# Design review: a minibinder against an FeS cluster biogenesis protein

The starting design is an 82-residue minibinder that lays a strand, a loop and a helix against its target, an FeS cluster biogenesis domain-containing protein from unclassified Elusimicrobiota. All structures and binding effects described here come from computational prediction, not laboratory measurement.

Target sequence: MRTFVTPGYLKALSEHSIDSPALYAPGSKALNILSKGGDPSWVVGDPTVQVESGIQEDDGRTLKVPSSFSFYAVRDDHEADCSCGCGGGSVVTFMLPEEY

Starting binder sequence: GKKKIKGKYYLEVHIRKTKDGKSYEVEPYLYGKNLKEEEKEEVMKKLRMKGYLKVLKKLEEKGYDEIEPDEYETFVFEFELN

This is the structural model for those sequences.
């Protein structure tokens, strides 16, 4: 599974760069969850979520997790000729909600 | 982290600006002298986002827009877990 990050996500992560596990844990959790396939296929970092295990949304595909800033982590399948140049396959993209 | 995970590890991070210029692909490679197969997933889980943050700091110093589309860069970081 390939991992992609947007410029907005990179900047947000850099701006919240306290040397703390709390900064890294939501992204690491998202990658672990999404690498398993199936549902959820979306992990949403949400500063208002207080439940450490996250809150599953009614759509069955989305898990909200605690985070210091809002982000989307989305698993998708890219075609071999995708515009990103990855050659196809399963990918996870970290982005800000405004970048979606 | 778990107290049983202890040692010196290296995270090699390959980064590529996508061909369409919209994002960056990040790919971590984990190694260490005493890295055990059963530890790989747990050590990677602990270190990969720290490694990505270090790459982000390097890119911030350089400028996010200075990487050309489809351009590759590689960074290696040392981590010690106790």
């Amino acid at each position: 599974m390939r991992t992609f990050v947007t410029p907005g996500y990179l900047k947000a992560l850099s701006e919240h760069s306290i040397d703390s596990p709390a900064l890294y844990a939501p992204g690491s959790k998202a990658l672990n969850i999404l690498s398993k396939g199936g549902d959820p296929s979306w992990v949403v970092g949400d500063p208002t979520v207080q439940v450490e295990s996250g809150i599953q949304e009614d759509d069955g595909r989305t898990l909200k997790v605690p985070s210091s800033f809002s982000f989307y982590a989305v698993r998708d399948d890219h075609e071999a000729d995708c515009s990103c140049g990855c050659g196809g396959g399963s990918v996870v993209t970290f982005m800000l909600p405004e970048e979606y | 982290g778990k107290k049983k995970i202890k040692g010196k590890y290296y995270l090699e991070v390959h980064i590529r600006k996508t061909k369409d210029g919209k994002s960056y692909e990040v790919e971590p490679y984990l190694y260490g002298k005493n890295l055990k197969e059963e530890e790989k997933e747990e050590v990677m889980k602990k270190l990969r986002m720290k490694g990505y943050l270090k790459v982000l700091k390097k890119l911030e110093e350089k400028g996010y827009d200075e990487i050309e589309p489809d351009e590759y860069e590689t960074f290696v970081f040392e981590f010690e877990l106790n």

The binder's second strand pairs with a target strand, with backbone hydrogen bonds from binder Y24 and V26 to target V5 and T3. The preceding loop, T18 to D20, runs along target S83 to G85. The binder's first helix lies across the target's helices, from L10, L13 and S14 to S28, L31 and N32. Both chains have a tyrosine at position 24.

Each candidate is compared with the baseline, the best design up to that point.

## K to R at 19, V to A at 26, L to A at 56, Y to F at 64

Binder K19 shares a backbone hydrogen bond with target C84, and V26 rests against target T3 and V5. Binder L56 contacts target L10, which Y64 only grazes.

Predicted binding is far weaker, and the candidate has no reliable placement. The two alanines may strip away needed hydrophobic surface, but the four substitutions cannot be judged separately.

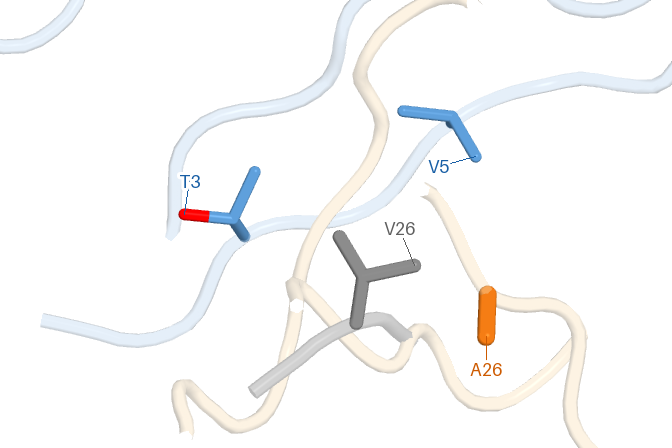
V to A at position 26, overlaid on the earlier pose, with the old side chain gray, the new one orange and target T3 and V5 blue. Throughout, dashed lines are the polar contacts of just the one model drawn; the text goes by what most predictions agree on, which may be fewer bonds.

## Y to R at 24, R to K at 48

Binder Y24 pairs with target V5 and leans on P7, while R48, in the helix, lies against target L31.

The candidate ranks far worse and lacks a dependable pose. Losing an aromatic ring beside proline is a plausible cause, though the milder change at 48 may contribute.

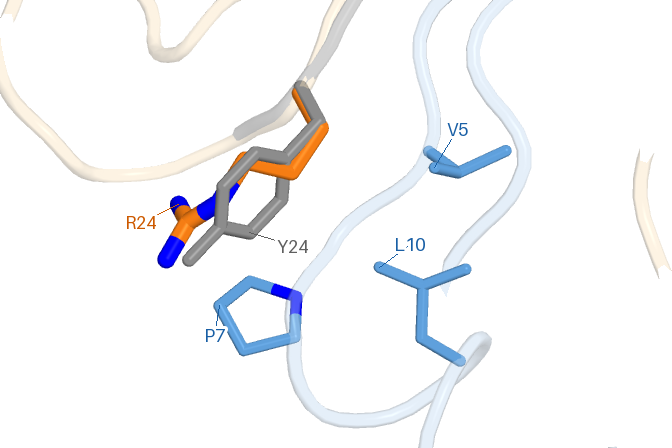
Y to R at position 24, with target V5, P7 and L10.

## E to N at 25, K to H at 57

Strand residue E25 forms a salt bridge with target R2 and contacts F4. Helix residue K57 only brushes target S14.

The modelled interaction gets far weaker, leaving no trustworthy pose. Neutral asparagine cannot form the salt bridge, which is the likelier explanation, but histidine's effect is not isolated.

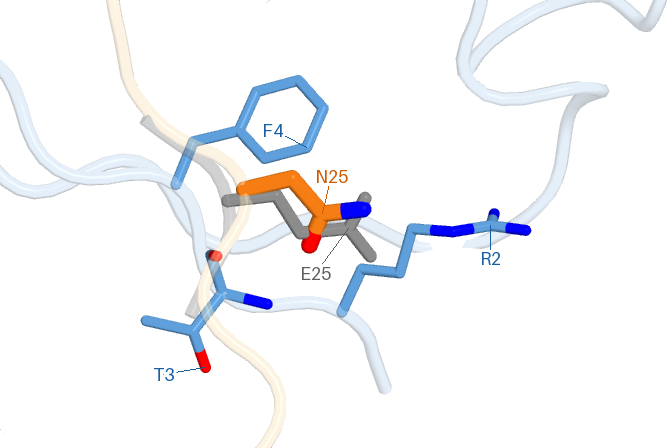
E to N at position 25, with target R2, T3 and F4.

## E to D at 25, K to E at 45

One substitution shortens the acid facing target R2. The other reverses the charge of helix residue K45, which touches target N32 and bonds to S28 through its backbone.

The pair is predicted to be harmless but brings no gain, so the baseline stays. D25 keeps the salt bridge and F4 contact, while E45 keeps the backbone bond and loses N32. This suggests that charge matters more than length at 25.

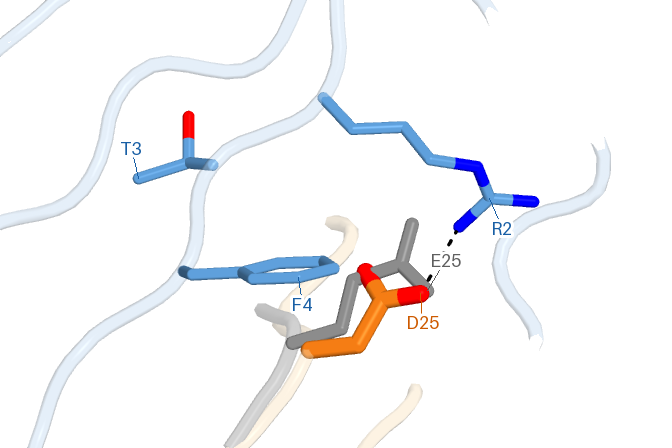
E to D at position 25, with target R2, T3 and F4.

## R to M at 16, K to R at 45, R to Q at 48, E to D at 60

R16, in the binder's first strand, hydrogen-bonds to the backbone of target C84. Along the helix, K45 meets target S28 and N32, R48 meets L31, and E60 skims S14.

Together the substitutions are expected to hurt. M16 has no stable partner, whereas the other three keep their contacts. The lost bond to C84 is the leading suspect, although nearby helix packing also shifts.

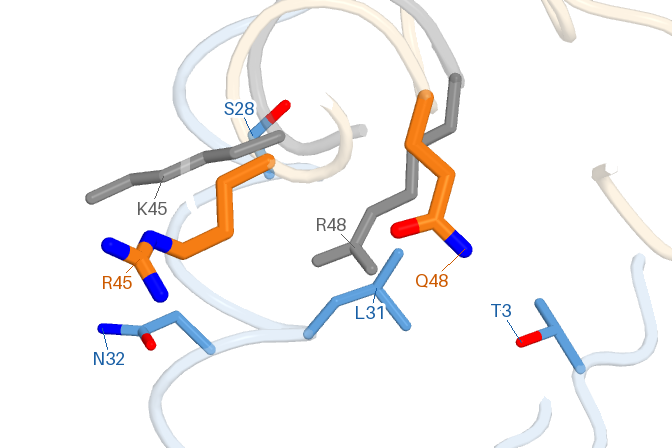
K to R at position 45 and R to Q at position 48, with target T3, S28, L31 and N32.

## K to I at 19

Loop residue K19 bonds backbone to backbone with target C84 and rests on G85.

Predicted binding is weaker. I19 makes no lasting contact, binder R16 and T18 let go of target C84, and D20 loses its backbone bond to S83. The β-branched isoleucine may disfavor the loop shape that aligns these contacts.

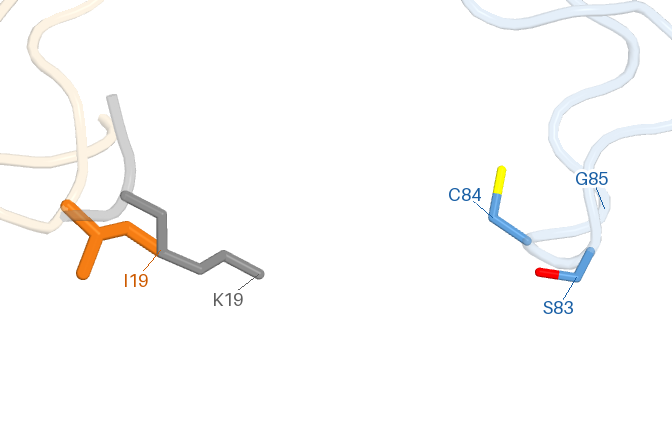
K to I at position 19, with target S83, C84 and G85.

## L to F at 53

Helix residue L53 sits against target L13, S14 and Y24.

The candidate ranks about level and is not kept. F53 contacts target L23 and Y24, leaving L13 and S14, so the larger ring seems to trade one patch for another.

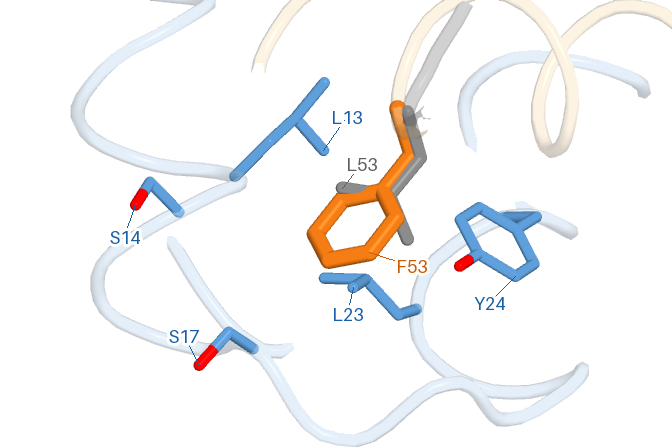
L to F at position 53, with target L13, S14, S17, L23 and Y24.

## R to M at 16

Binder R16, which bonds to the backbone of target C84, now changes alone.

The substitution is predicted to be harmful, and the starting design remains the baseline. M16 finds no steady partner, and binder D20 loses a hydrogen bond to target S83. Methionine's side chain cannot donate a hydrogen bond, which probably loosens the hold on this target loop.

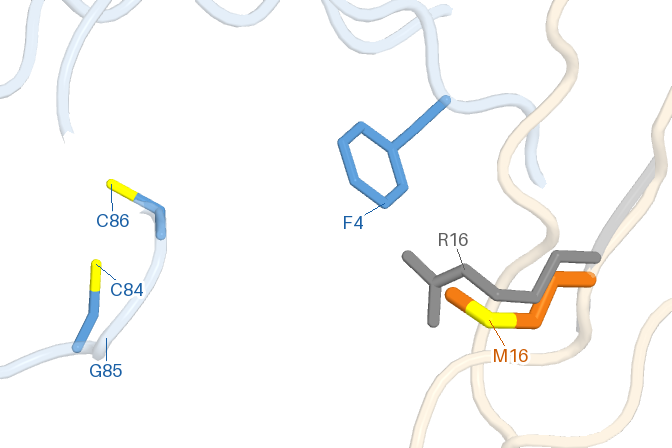
R to M at position 16, with target F4, C84, G85 and C86.

## L to Y at 56

On the binder helix, L56 touches only target L10.

The modelled interaction gets stronger, and Y56 enters the baseline. It covers target L10, K11 and S14. A ring with a polar tip may suit this partly polar surface in the present design, though the added contacts need not be the cause.

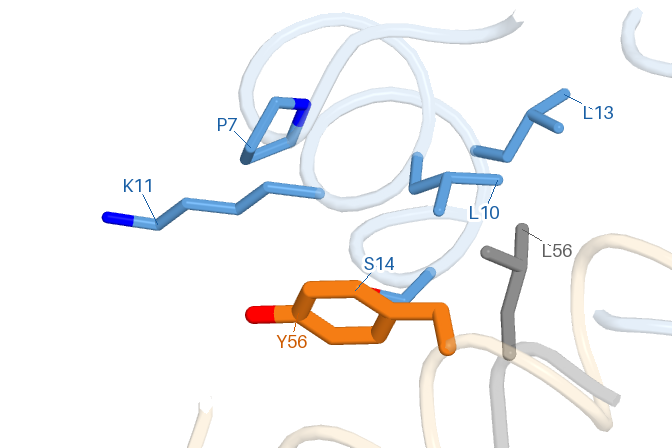
L to Y at position 56, with target P7, L10, K11, L13 and S14.

## K to E at 45

In this baseline, K45 makes just its backbone bond to target S28.

The candidate ranks better and is carried forward. E45 keeps that bond and adds a hydrogen bond to target N32, a possible source of the gain. The added bond is absent from the earlier E45 candidate, which shows no improvement.

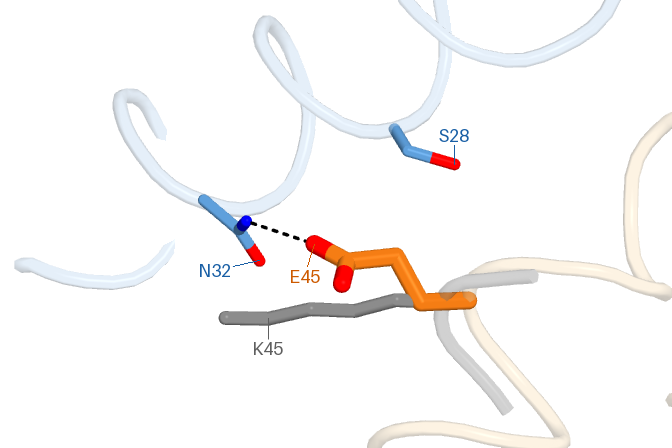
K to E at position 45, with target S28 and N32.

## E to K at 45, L to V at 53

Binder E45 bonds to target S28 and N32, and L53 now lies against target L13, S14 and I18.

Predicted binding is stronger, and both substitutions are kept. K45 gives up the N32 bond, while V53 meets target L13, S14 and S17. Restoring lysine merely undoes the previous step, so valine appears responsible, perhaps because a compact side chain seats the helix better.

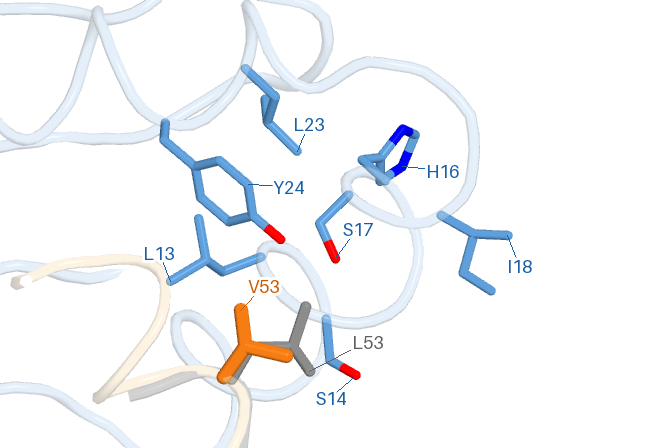
L to V at position 53, with target L13, S14, H16, S17, I18, L23 and Y24.

## K to F at 45, K to R at 46, K to I at 62, Y to R at 64

Binder K45 holds its backbone bond to target S28. Helix residues K46 and K62 have no persistent contact, and loop residue Y64 grazes target P7.

The set is predicted to be helpful and becomes the baseline. F45 keeps the bond and lies against target S28 and K29, and R64 settles onto P7. R46 and I62 remain unengaged. New packing at 45 and 64 may explain the gain, but no single substitution can be credited.

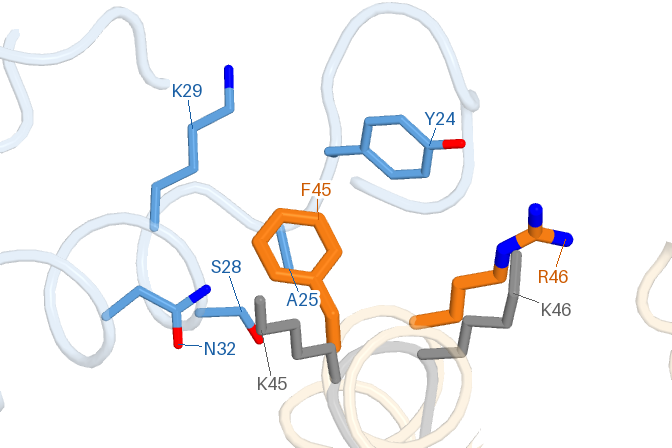
K to F at position 45 and K to R at position 46, with target Y24, A25, S28, K29 and N32.

## V to K at 53

Binder V53 contacts target L13 and S14.

Predicted binding is essentially unchanged, so valine stays. K53 retains both contacts, reaches target I18 and bonds to the backbone of H16. The cost of immobilizing a long, charged side chain may offset these additions.

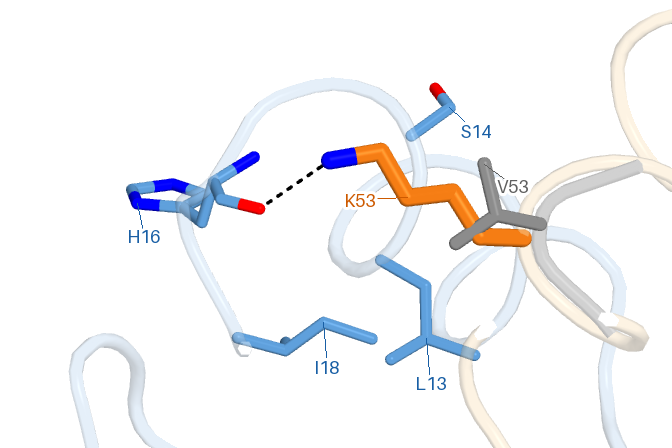
V to K at position 53, with target L13, S14, H16 and I18.

## Y to V at 56

Binder Y56 spans target L10, K11 and S14.

The candidate ranks about the same, and tyrosine is retained. V56 touches only L10, but binder Y24 picks up target P7 and L10, and R46 reaches target Y24. These shifts may compensate, and the ring at 56 appears dispensable here.

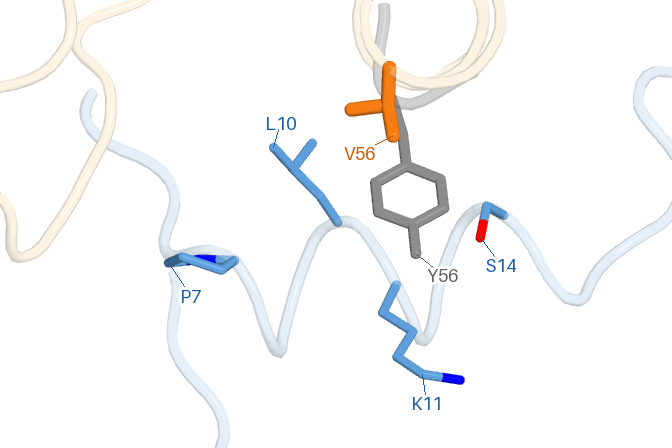
Y to V at position 56, with target P7, L10, K11 and S14.

## R to M at 48, M to I at 49

In the binder helix, R48 rests on target L31, and M49 reaches target L13, G27 and F94.

The modelled interaction gets weaker, so neither substitution is kept. M48 adds target T3. I49 gains target Y24 and S28 but loses F94, and binder F45 leaves K29. Branched isoleucine may fit less well than flexible methionine, or the lost charge at 48 may matter. The F94 contact alone is a poor explanation, since the F53 candidate loses it without penalty.

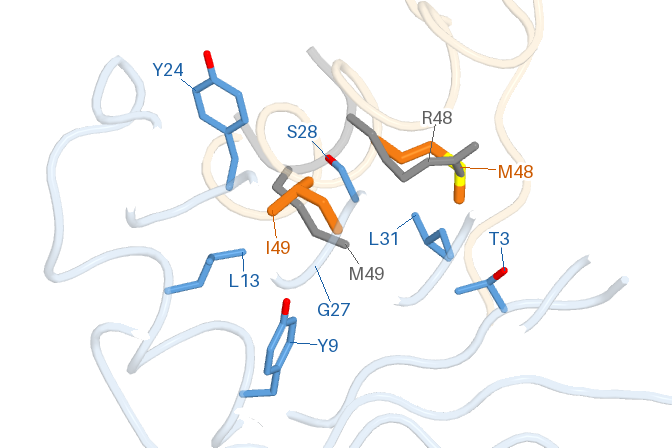
R to M at position 48 and M to I at position 49, with target T3, Y9, L13, Y24, G27, S28 and L31.

## F to M at 45

Binder F45 lies on target S28 and K29, with its backbone bonded to S28.

The substitution is expected neither to help nor to hurt, and the baseline stands. M45 keeps the bond and contacts target Y24, S28 and N32, apparently an equivalent way to cover this patch.

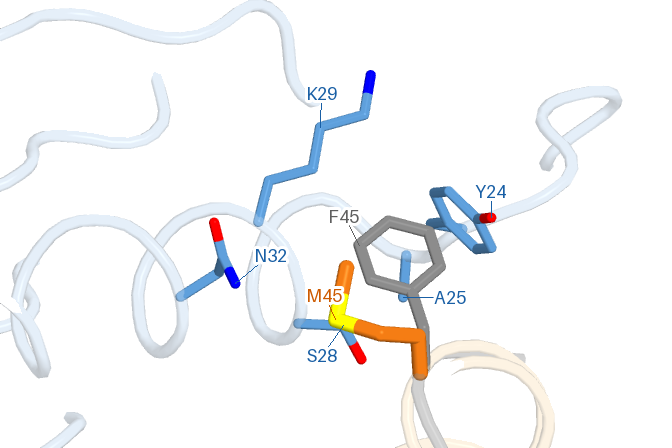
F to M at position 45, with target Y24, A25, S28, K29 and N32.

## The resulting design and what the predictions favor

The best design carries F45, R46, V53, Y56, I62 and R64. It ranks far better than the start, and its interface is predicted with confidence.

Final binder sequence: GKKKIKGKYYLEVHIRKTKDGKSYEVEPYLYGKNLKEEEKEEVMFRLRMKGYVKVYKKLEEIGRDEIEPDEYETFVFEFELN

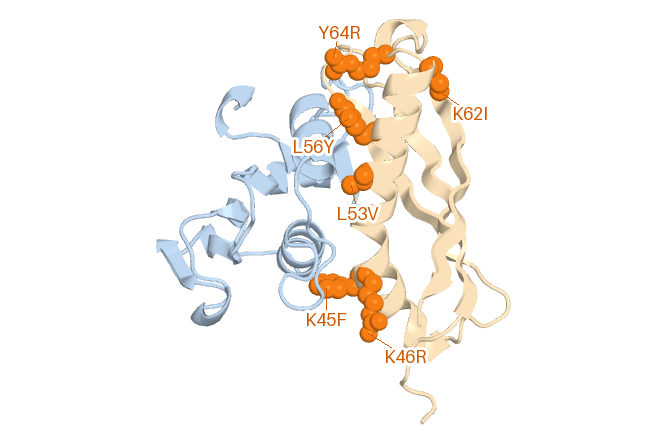
The final complex, with the target pale blue, the binder pale orange and side chains that differ from the start as orange spheres.

The predictions favor preserving the binder's strand and loop. Y24 and V26 pair with the target strand, position 25 offers an acid to target R2, and R16, K19 and D20 hydrogen-bond to target S83 and C84.

The helix allows more variety. Valine is favored over leucine at 53, facing target L13 and S14, and lysine does about as well. Position 56, over target L10, favors tyrosine over leucine and accepts valine in the final design. Position 45 takes phenylalanine or methionine, keeping its backbone bond to target S28. Extra contacts alone do not ensure stronger predicted binding.

The clearest substitutions to avoid are methionine at 16 and isoleucine at 19. With less certainty, because they occur only in combinations, the predictions also disfavor arginine at 24, a neutral residue at 25, alanines at 26 and 56, and replacing R48 and M49 together.